Researcher: The target is a phage tail assembly protein from Corynebacterium.

Target sequence: MATFTLDSLREVVDKKYAPTVIEDGDTRYELPNILRLEKKKRDKIFDLIASIEGAIEDGDGEDFDAQLSIFSEIIETAEKNGNGKALVNNLDDPAMLLEVATSWMEASELGEAEL

Starting minibinder: SDEFFEKIKEFLENALKFTKEEFEKFKKKNAKKLKDFPPEKYRTKPIIYYGHLLEIKLLLKKLEKDPDNEEIIKLIEEVVKRAEKILKKIKKLQ

The two are predicted to dock like this:
Amino acid sequence: MATFTLDSLREVVDKKYAPTVIEDGDTRYELPNILRLEKKKRDKIFDLIASIEGAIEDGDGEDFDAQLSIFSEIIETAEKNGNGKALVNNLDDPAMLLEVATSWMEASELGEAEL
Amino acid sequence: SDEFFEKIKEFLENALKFTKEEFEKFKKKNAKKLKDFPPEKYRTKPIIYYGHLLEIKLLLKKLEKDPDNEEIIKLIEEVVKRAEKILKKIKKLQ
Repeated sequence: MATFTLDSLREVVDKKYAPTVIEDGDTRYELPNILRLEKKKRDKIFDLIASIEGAIEDGDGEDFDAQLSIFSEIIETAEKNGNGKALVNNLDDPAMLLEVATSWMEASELGEAEL
Repeated sequence: SDEFFEKIKEFLENALKFTKEEFEKFKKKNAKKLKDFPPEKYRTKPIIYYGHLLEIKLLLKKLEKDPDNEEIIKLIEEVVKRAEKILKKIKKLQ
């Protein structure tokens, strides 16, 4: 029989839904798990995802500048400390931008009790 | 190095073709889903996969300019593994 205290249950949940954190000197960027974002931010992010889906279906999936701009806006929207613009400006290498975006989305997927 | 480069190019070609098919399937499955079914769970996996493919493509461009860069090769290998992992999860949902 498994018994939780409220504190032990909170620790399990907090570990599953941990934010993605990027530190740059004294600046801490935080990207909360998608499920812990405000509804307004989640809705905007899924609208941005729909834009990527539409571009791929229209044959525009190879327009890197357009797609990178959408990923940039996703990260900017997700950042919780008001530092989203600074973060995306510091991710001036497109490969770094994509690594952050995919790592954050992957971490958000893991919070759904992934096996 | 030429063998590695060609292997990754072939991986990308096949994966990009598959990604278009998966987006079409994903869109059909998410049209008017039941209220208790969380569509967010199904929308992010194909986007993650696509993001990995774009990242690999960008890293290959960097490798073309610096063909023996071990850091770039290692990054490509890591991202390919992550792409394959998410692809397995997408297929389980099929």

Modeller: All structures and binding effects here are computed predictions, not experimental measurements.

Researcher: The first design makes the change p.Glu24Lys in the binder's first helix, where the glutamate has no lasting contact with the target. What happens?

Modeller: It is predicted to boost binding and becomes the current lead. Lys24 rests against target Glu57, and a positive side chain probably suits that acidic neighbour better than a negative one.

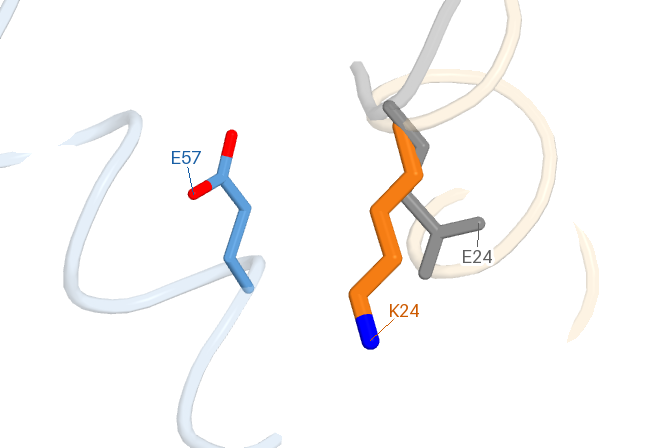
The p.Glu24Lys change beside target Glu57, with the old side chain gray, the new one orange and the target blue. In every panel, a dashed line is a polar contact in that particular model; the discussion ignores those that don't recur across predictions.

Researcher: What about p.Glu10Lys, at another first-helix glutamate with no lasting target contact?

Modeller: Predicted binding stays about level, so Glu10 remains. The lysine finds no partner either, which likely explains why this charge reversal does little.

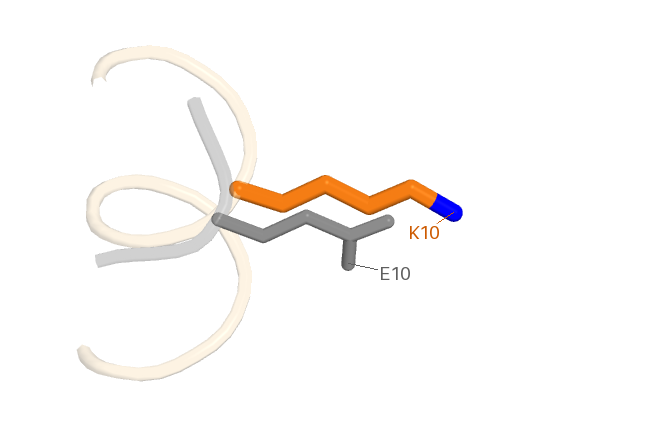
The p.Glu10Lys change, with no target residue near enough to draw.

Researcher: Binder Phe37 sits in a loop and does not consistently reach the target. How does p.Phe37Tyr fare?

Modeller: There is no appreciable predicted effect, and the current lead stands. Tyr37 also stays unengaged, so its hydroxyl seems to add nothing.

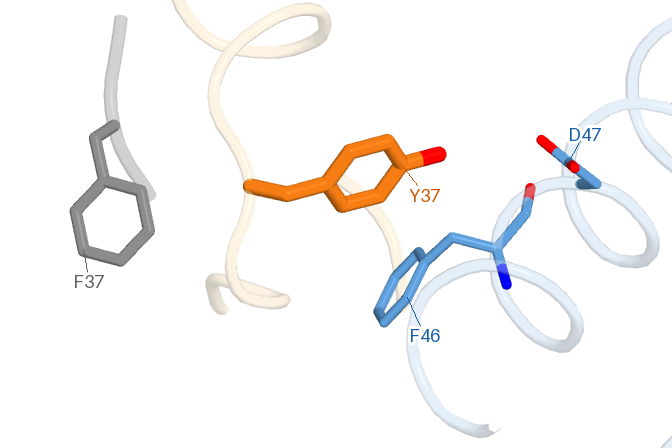
The p.Phe37Tyr change near target Phe46 and Asp47, with the old binder overlaid on the new pose.

Researcher: In the binder's second helix, Leu54 lies against target Phe64. What does p.Leu54His do?

Modeller: Modelled binding is much the same, so leucine stays. The histidine ring still meets Phe64, apparently an adequate substitute.

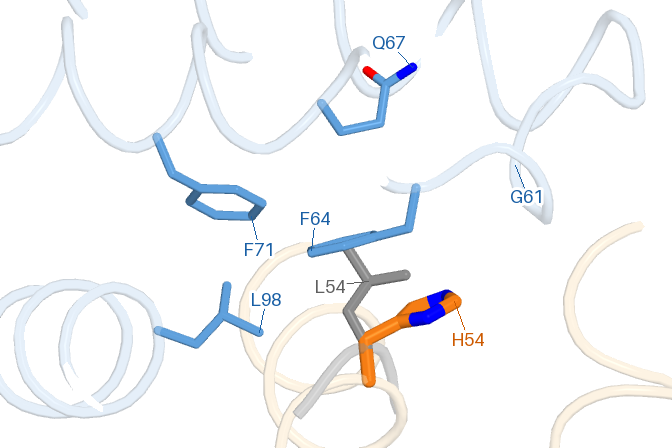
The p.Leu54His change among target Phe64, Phe71 and Leu98.

Researcher: Further along, binder Lys62 forms a salt bridge with target Asp93. And p.Lys62Phe?

Modeller: That is predicted to diminish binding sharply and is dropped. Phe62 only grazes Asp93, and binder Arg43 loses contact with target Phe46. The likely cost is trading a charge pair for a nonpolar ring beside a carboxylate.

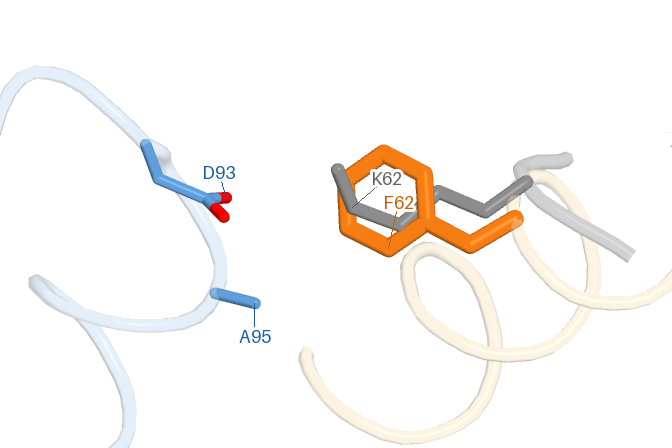
The p.Lys62Phe change beside target Asp93 and Ala95.

Researcher: Early in that helix, Glu40 pairs with target Arg42 and touches target Phe46. What follows from p.Glu40Asp?

Modeller: Predicted binding hardly shifts, and Glu40 is retained. The shorter aspartate loses the bridge and merely brushes target Phe46, Glu109 and Leu110. Gains elsewhere, including a bridge from binder Lys27 to target Glu53, may compensate.

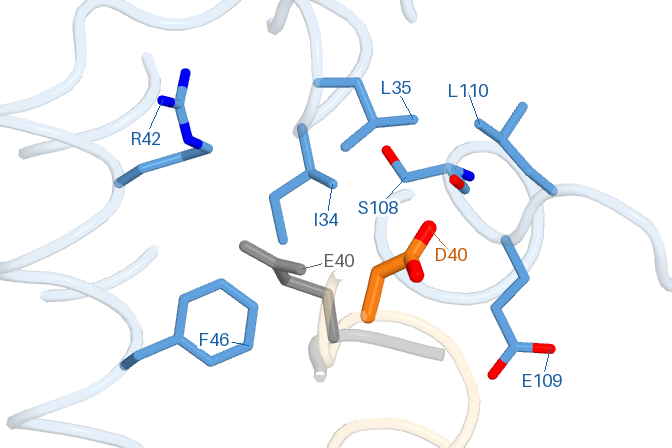
The p.Glu40Asp change near target Arg42, Phe46, Glu109 and Leu110.

Researcher: A turn later, Arg43 leans on target Phe46 and bridges to target Glu53. What about p.Arg43Leu?

Modeller: Diminished binding is predicted, so arginine stays. Leu43 instead meets target Ile34, Trp104 and Met105, while binder Thr44 loses its hydrogen bond to target Glu109. The new hydrophobic contacts apparently cannot repay the lost polar ones.

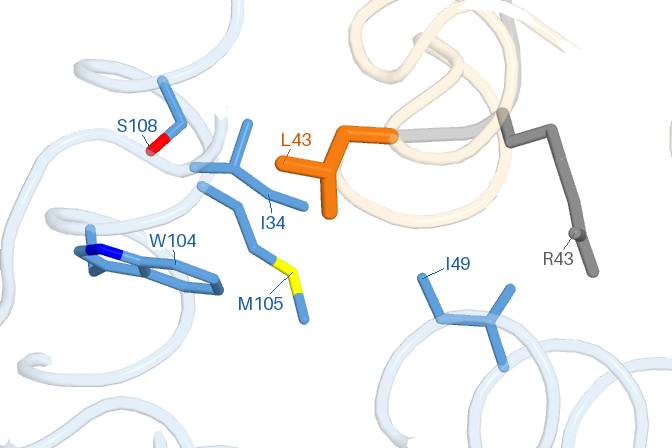
The p.Arg43Leu change near target Ile34, Trp104 and Met105, with the old binder overlaid on the new pose.

Researcher: Leu58, also in the binder's second helix, contacts target Phe64 and Pro94. How does p.Leu58Ala compare?

Modeller: This design is predicted to boost binding and becomes the current lead, carrying Lys24 and Ala58. Alanine keeps those contacts and adds target Ala95, while binder Leu54 reaches target Leu98 and binder Tyr50 settles against target Gly61. A smaller side chain may let the helix seat more closely.

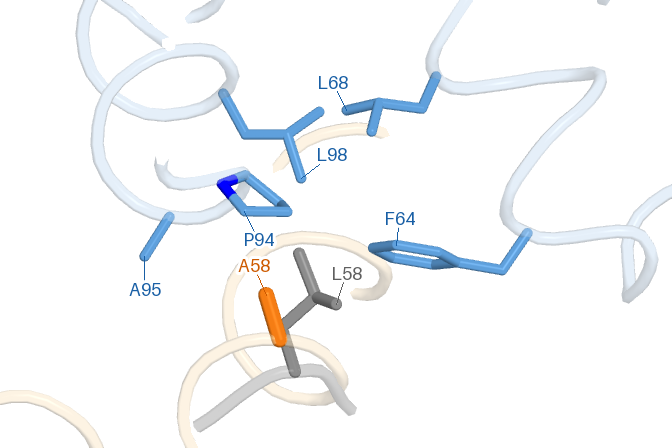
The p.Leu58Ala change among target Phe64, Pro94, Ala95 and Leu98.

Researcher: On the same helix, Ile47 nestles among target Ile49, Ile52, Phe71 and Met105. What does p.Ile47Trp give?

Modeller: It is expected to diminish binding and is set aside. Tryptophan keeps those neighbours and reaches target Ile74, but binder Arg43 loses target Phe46. The bulky ring may crowd this hydrophobic pocket and shift the helix.

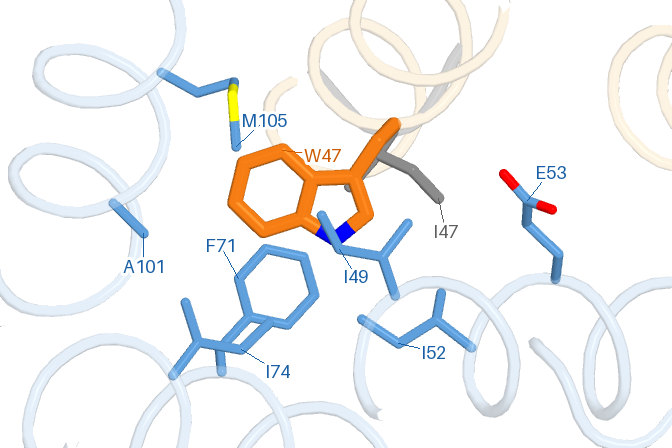
The p.Ile47Trp change among target Ile49, Ile52, Phe71, Ile74 and Met105.

Researcher: And p.Ile47Thr, in that same pocket?

Modeller: The prediction is essentially unchanged, so isoleucine remains. Threonine loses target Ile52 but holds the other contacts. The pocket seems to tolerate a smaller branched residue more readily than a much larger one.

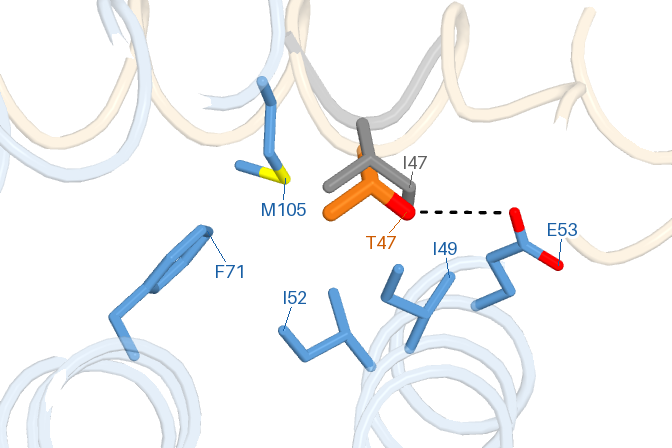
The p.Ile47Thr change among target Ile49, Ile52, Phe71 and Met105.

Researcher: Nearby, binder Lys45 makes a salt bridge with target Glu109. What happens with p.Lys45Tyr?

Modeller: Modelled binding holds steady, as does the current lead. Tyrosine lies against Glu109, and binder Pro39 gains target Phe46, perhaps offsetting the lost bridge.

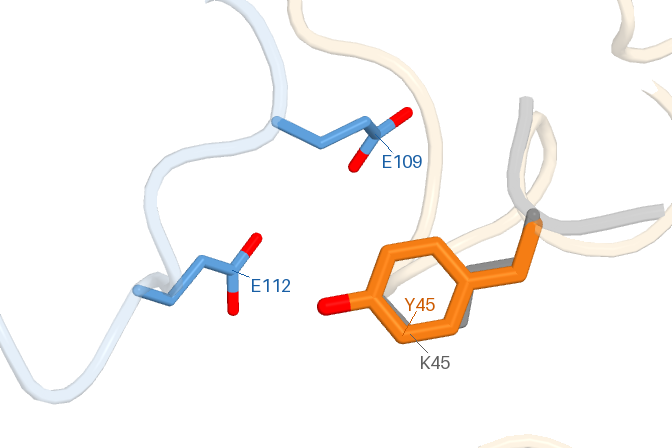
The p.Lys45Tyr change beside target Glu109 and Glu112.

Researcher: Lys41, near the start of the binder's second helix, just brushes target Glu112. What about p.Lys41Glu?

Modeller: Neither a boost nor a drop is predicted, so it is not kept. Glu41 only skims target Glu109, Leu110 and Glu112, probably too loosely for like charges to cost much.

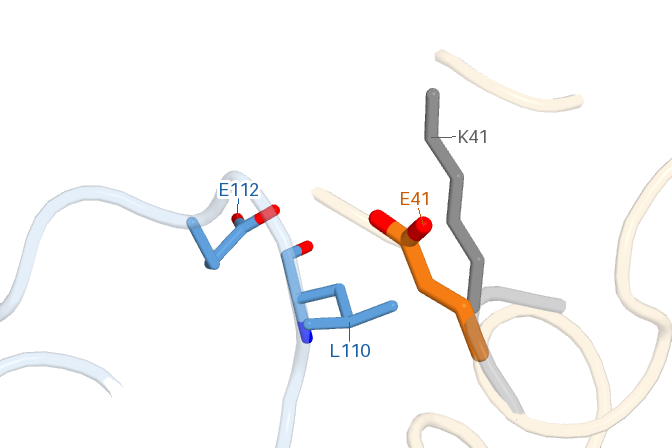
The p.Lys41Glu change near target Leu110 and Glu112.

Researcher: And p.Lys41His, replacing the same lysine?

Modeller: Predicted binding is again similar, and Lys41 stays. Histidine rests on target Glu109, but this position appears to contribute little with any of these side chains.

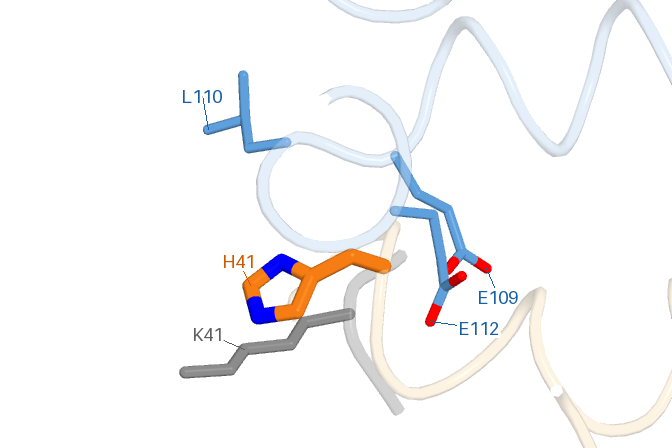
The p.Lys41His change near target Glu109, Leu110 and Glu112.

Researcher: Toward that helix's other end, Lys61 grazes target Phe64. How does p.Lys61Phe fare?

Modeller: It comes out neutral in the predictions and is left behind. Phe61 makes no persistent target contact, so the aromatic rings apparently do not pair.

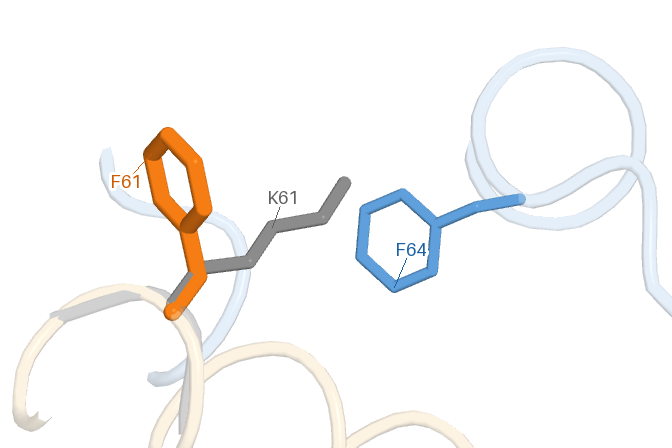
The p.Lys61Phe change near target Phe64.

Researcher: Leu59, on the same binder helix, touches target Ala95. What does p.Leu59Phe do?

Modeller: The change is predicted to diminish binding, so leucine is kept. Phe59 still touches Ala95, while Arg82 in the binder's third helix loses its bridge to target Glu106. The larger ring might disturb the binder's own packing, though its direct contact does not explain the decline.

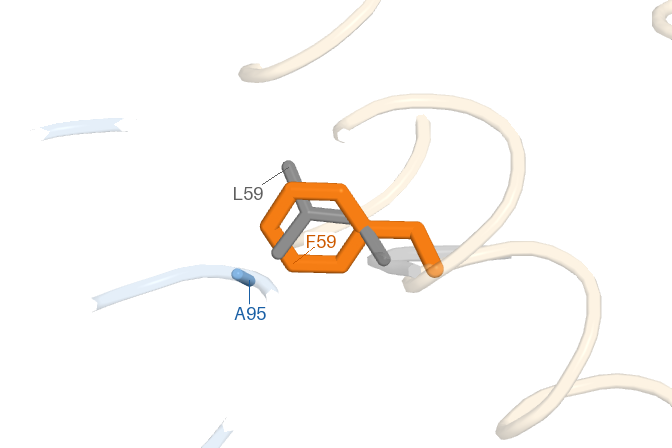
The p.Leu59Phe change beside target Ala95.

Researcher: Midway along the binder's second helix, Gly51 makes faint contact with target Phe71, Leu98 and Thr102. And p.Gly51Asn?

Modeller: Greatly diminished binding is predicted, and glycine stays. Asparagine presses against Phe71 and Leu98 and hydrogen-bonds to Thr102. Those gains alone do not explain the result; plausibly, burying a polar amide in a tight, largely hydrophobic space costs more than the bond returns.

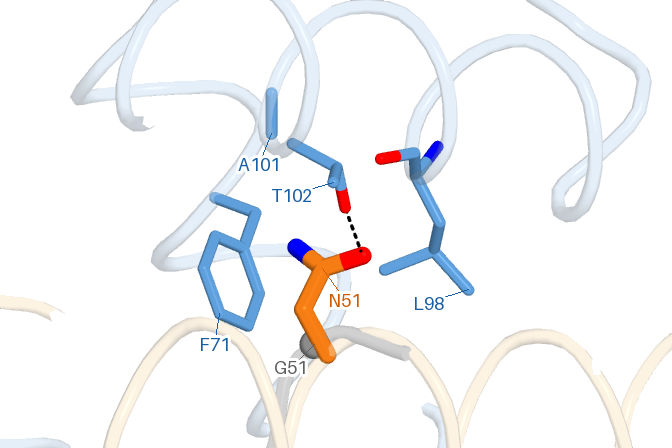
The p.Gly51Asn change among target Phe71, Leu98 and Thr102.

Researcher: A turn earlier, binder Ile48 lies across target Met105, Glu106 and Glu109. What about p.Ile48Gln?

Modeller: Computed binding barely moves, leaving the current lead in place. Glutamine keeps Met105 and Glu106 and hydrogen-bonds to Glu109, but binder His52 loses its bond to Glu106. The exchange may simply balance out.

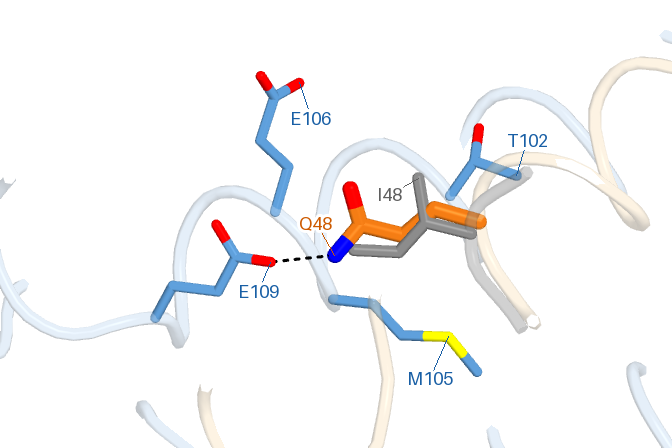
The p.Ile48Gln change beside target Met105, Glu106 and Glu109.

Researcher: In the binder's first helix, Lys27 bridges to target Glu57. What comes of p.Lys27Tyr?

Modeller: No real difference is predicted, so lysine remains. Tyrosine lies against target Glu53 instead, and binder Thr44 gains target Phe46, possibly making up for the bridge.

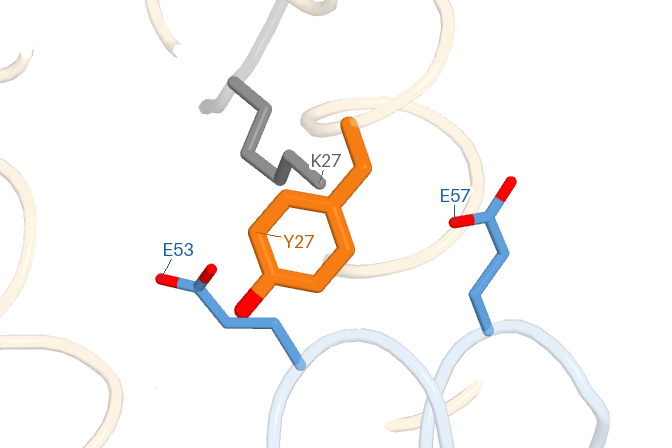
The p.Lys27Tyr change beside target Glu53 and Glu57.

Researcher: Which design is best overall?

Modeller: The one carrying p.Glu24Lys/p.Leu58Ala. Together, these changes are predicted to boost binding greatly over the start, and the interface is modelled with confidence.

Final sequence: SDEFFEKIKEFLENALKFTKEEFKKFKKKNAKKLKDFPPEKYRTKPIIYYGHLLEIKALLKKLEKDPDNEEIIKLIEEVVKRAEKILKKIKKLQ

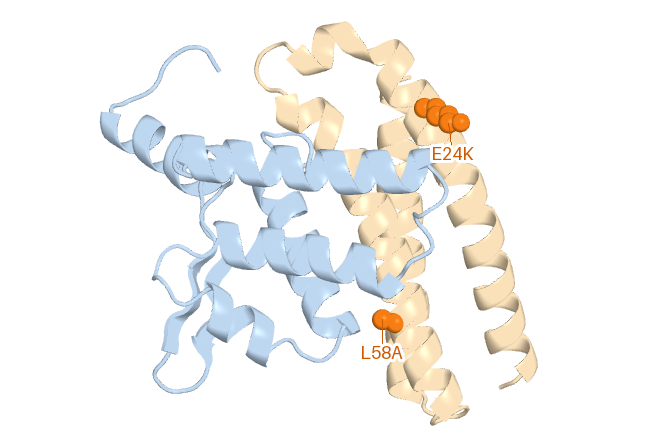
The final complex, with the target pale blue, the binder pale orange and the side chains from p.Glu24Lys/p.Leu58Ala as orange spheres.

Researcher: What does this target want from a binder?

Modeller: The predictions favor a helix fitted closely to the target's hydrophobic surface around Ile52, Phe64, Phe71, Leu98 and Met105. Binder Ile47, Ile48, Tyr50 and Leu54 supply much of that contact, although threonine at 47, glutamine at 48 and histidine at 54 are each tolerated. Size appears to matter most: glycine at 51, alanine at 58 and moderate side chains at 47 and 59.

Around that core, they favor positive binder residues facing target acids: Lys24 by Glu57, Arg43 with Glu53, and especially Lys62 with Asp93. The bridges from binder Lys27, Glu40 and Lys45 look replaceable. They argue against nonpolar replacements at binder positions 43 and 62, bulky aromatics at 47 and 59, and asparagine at 51, even where such changes add contacts.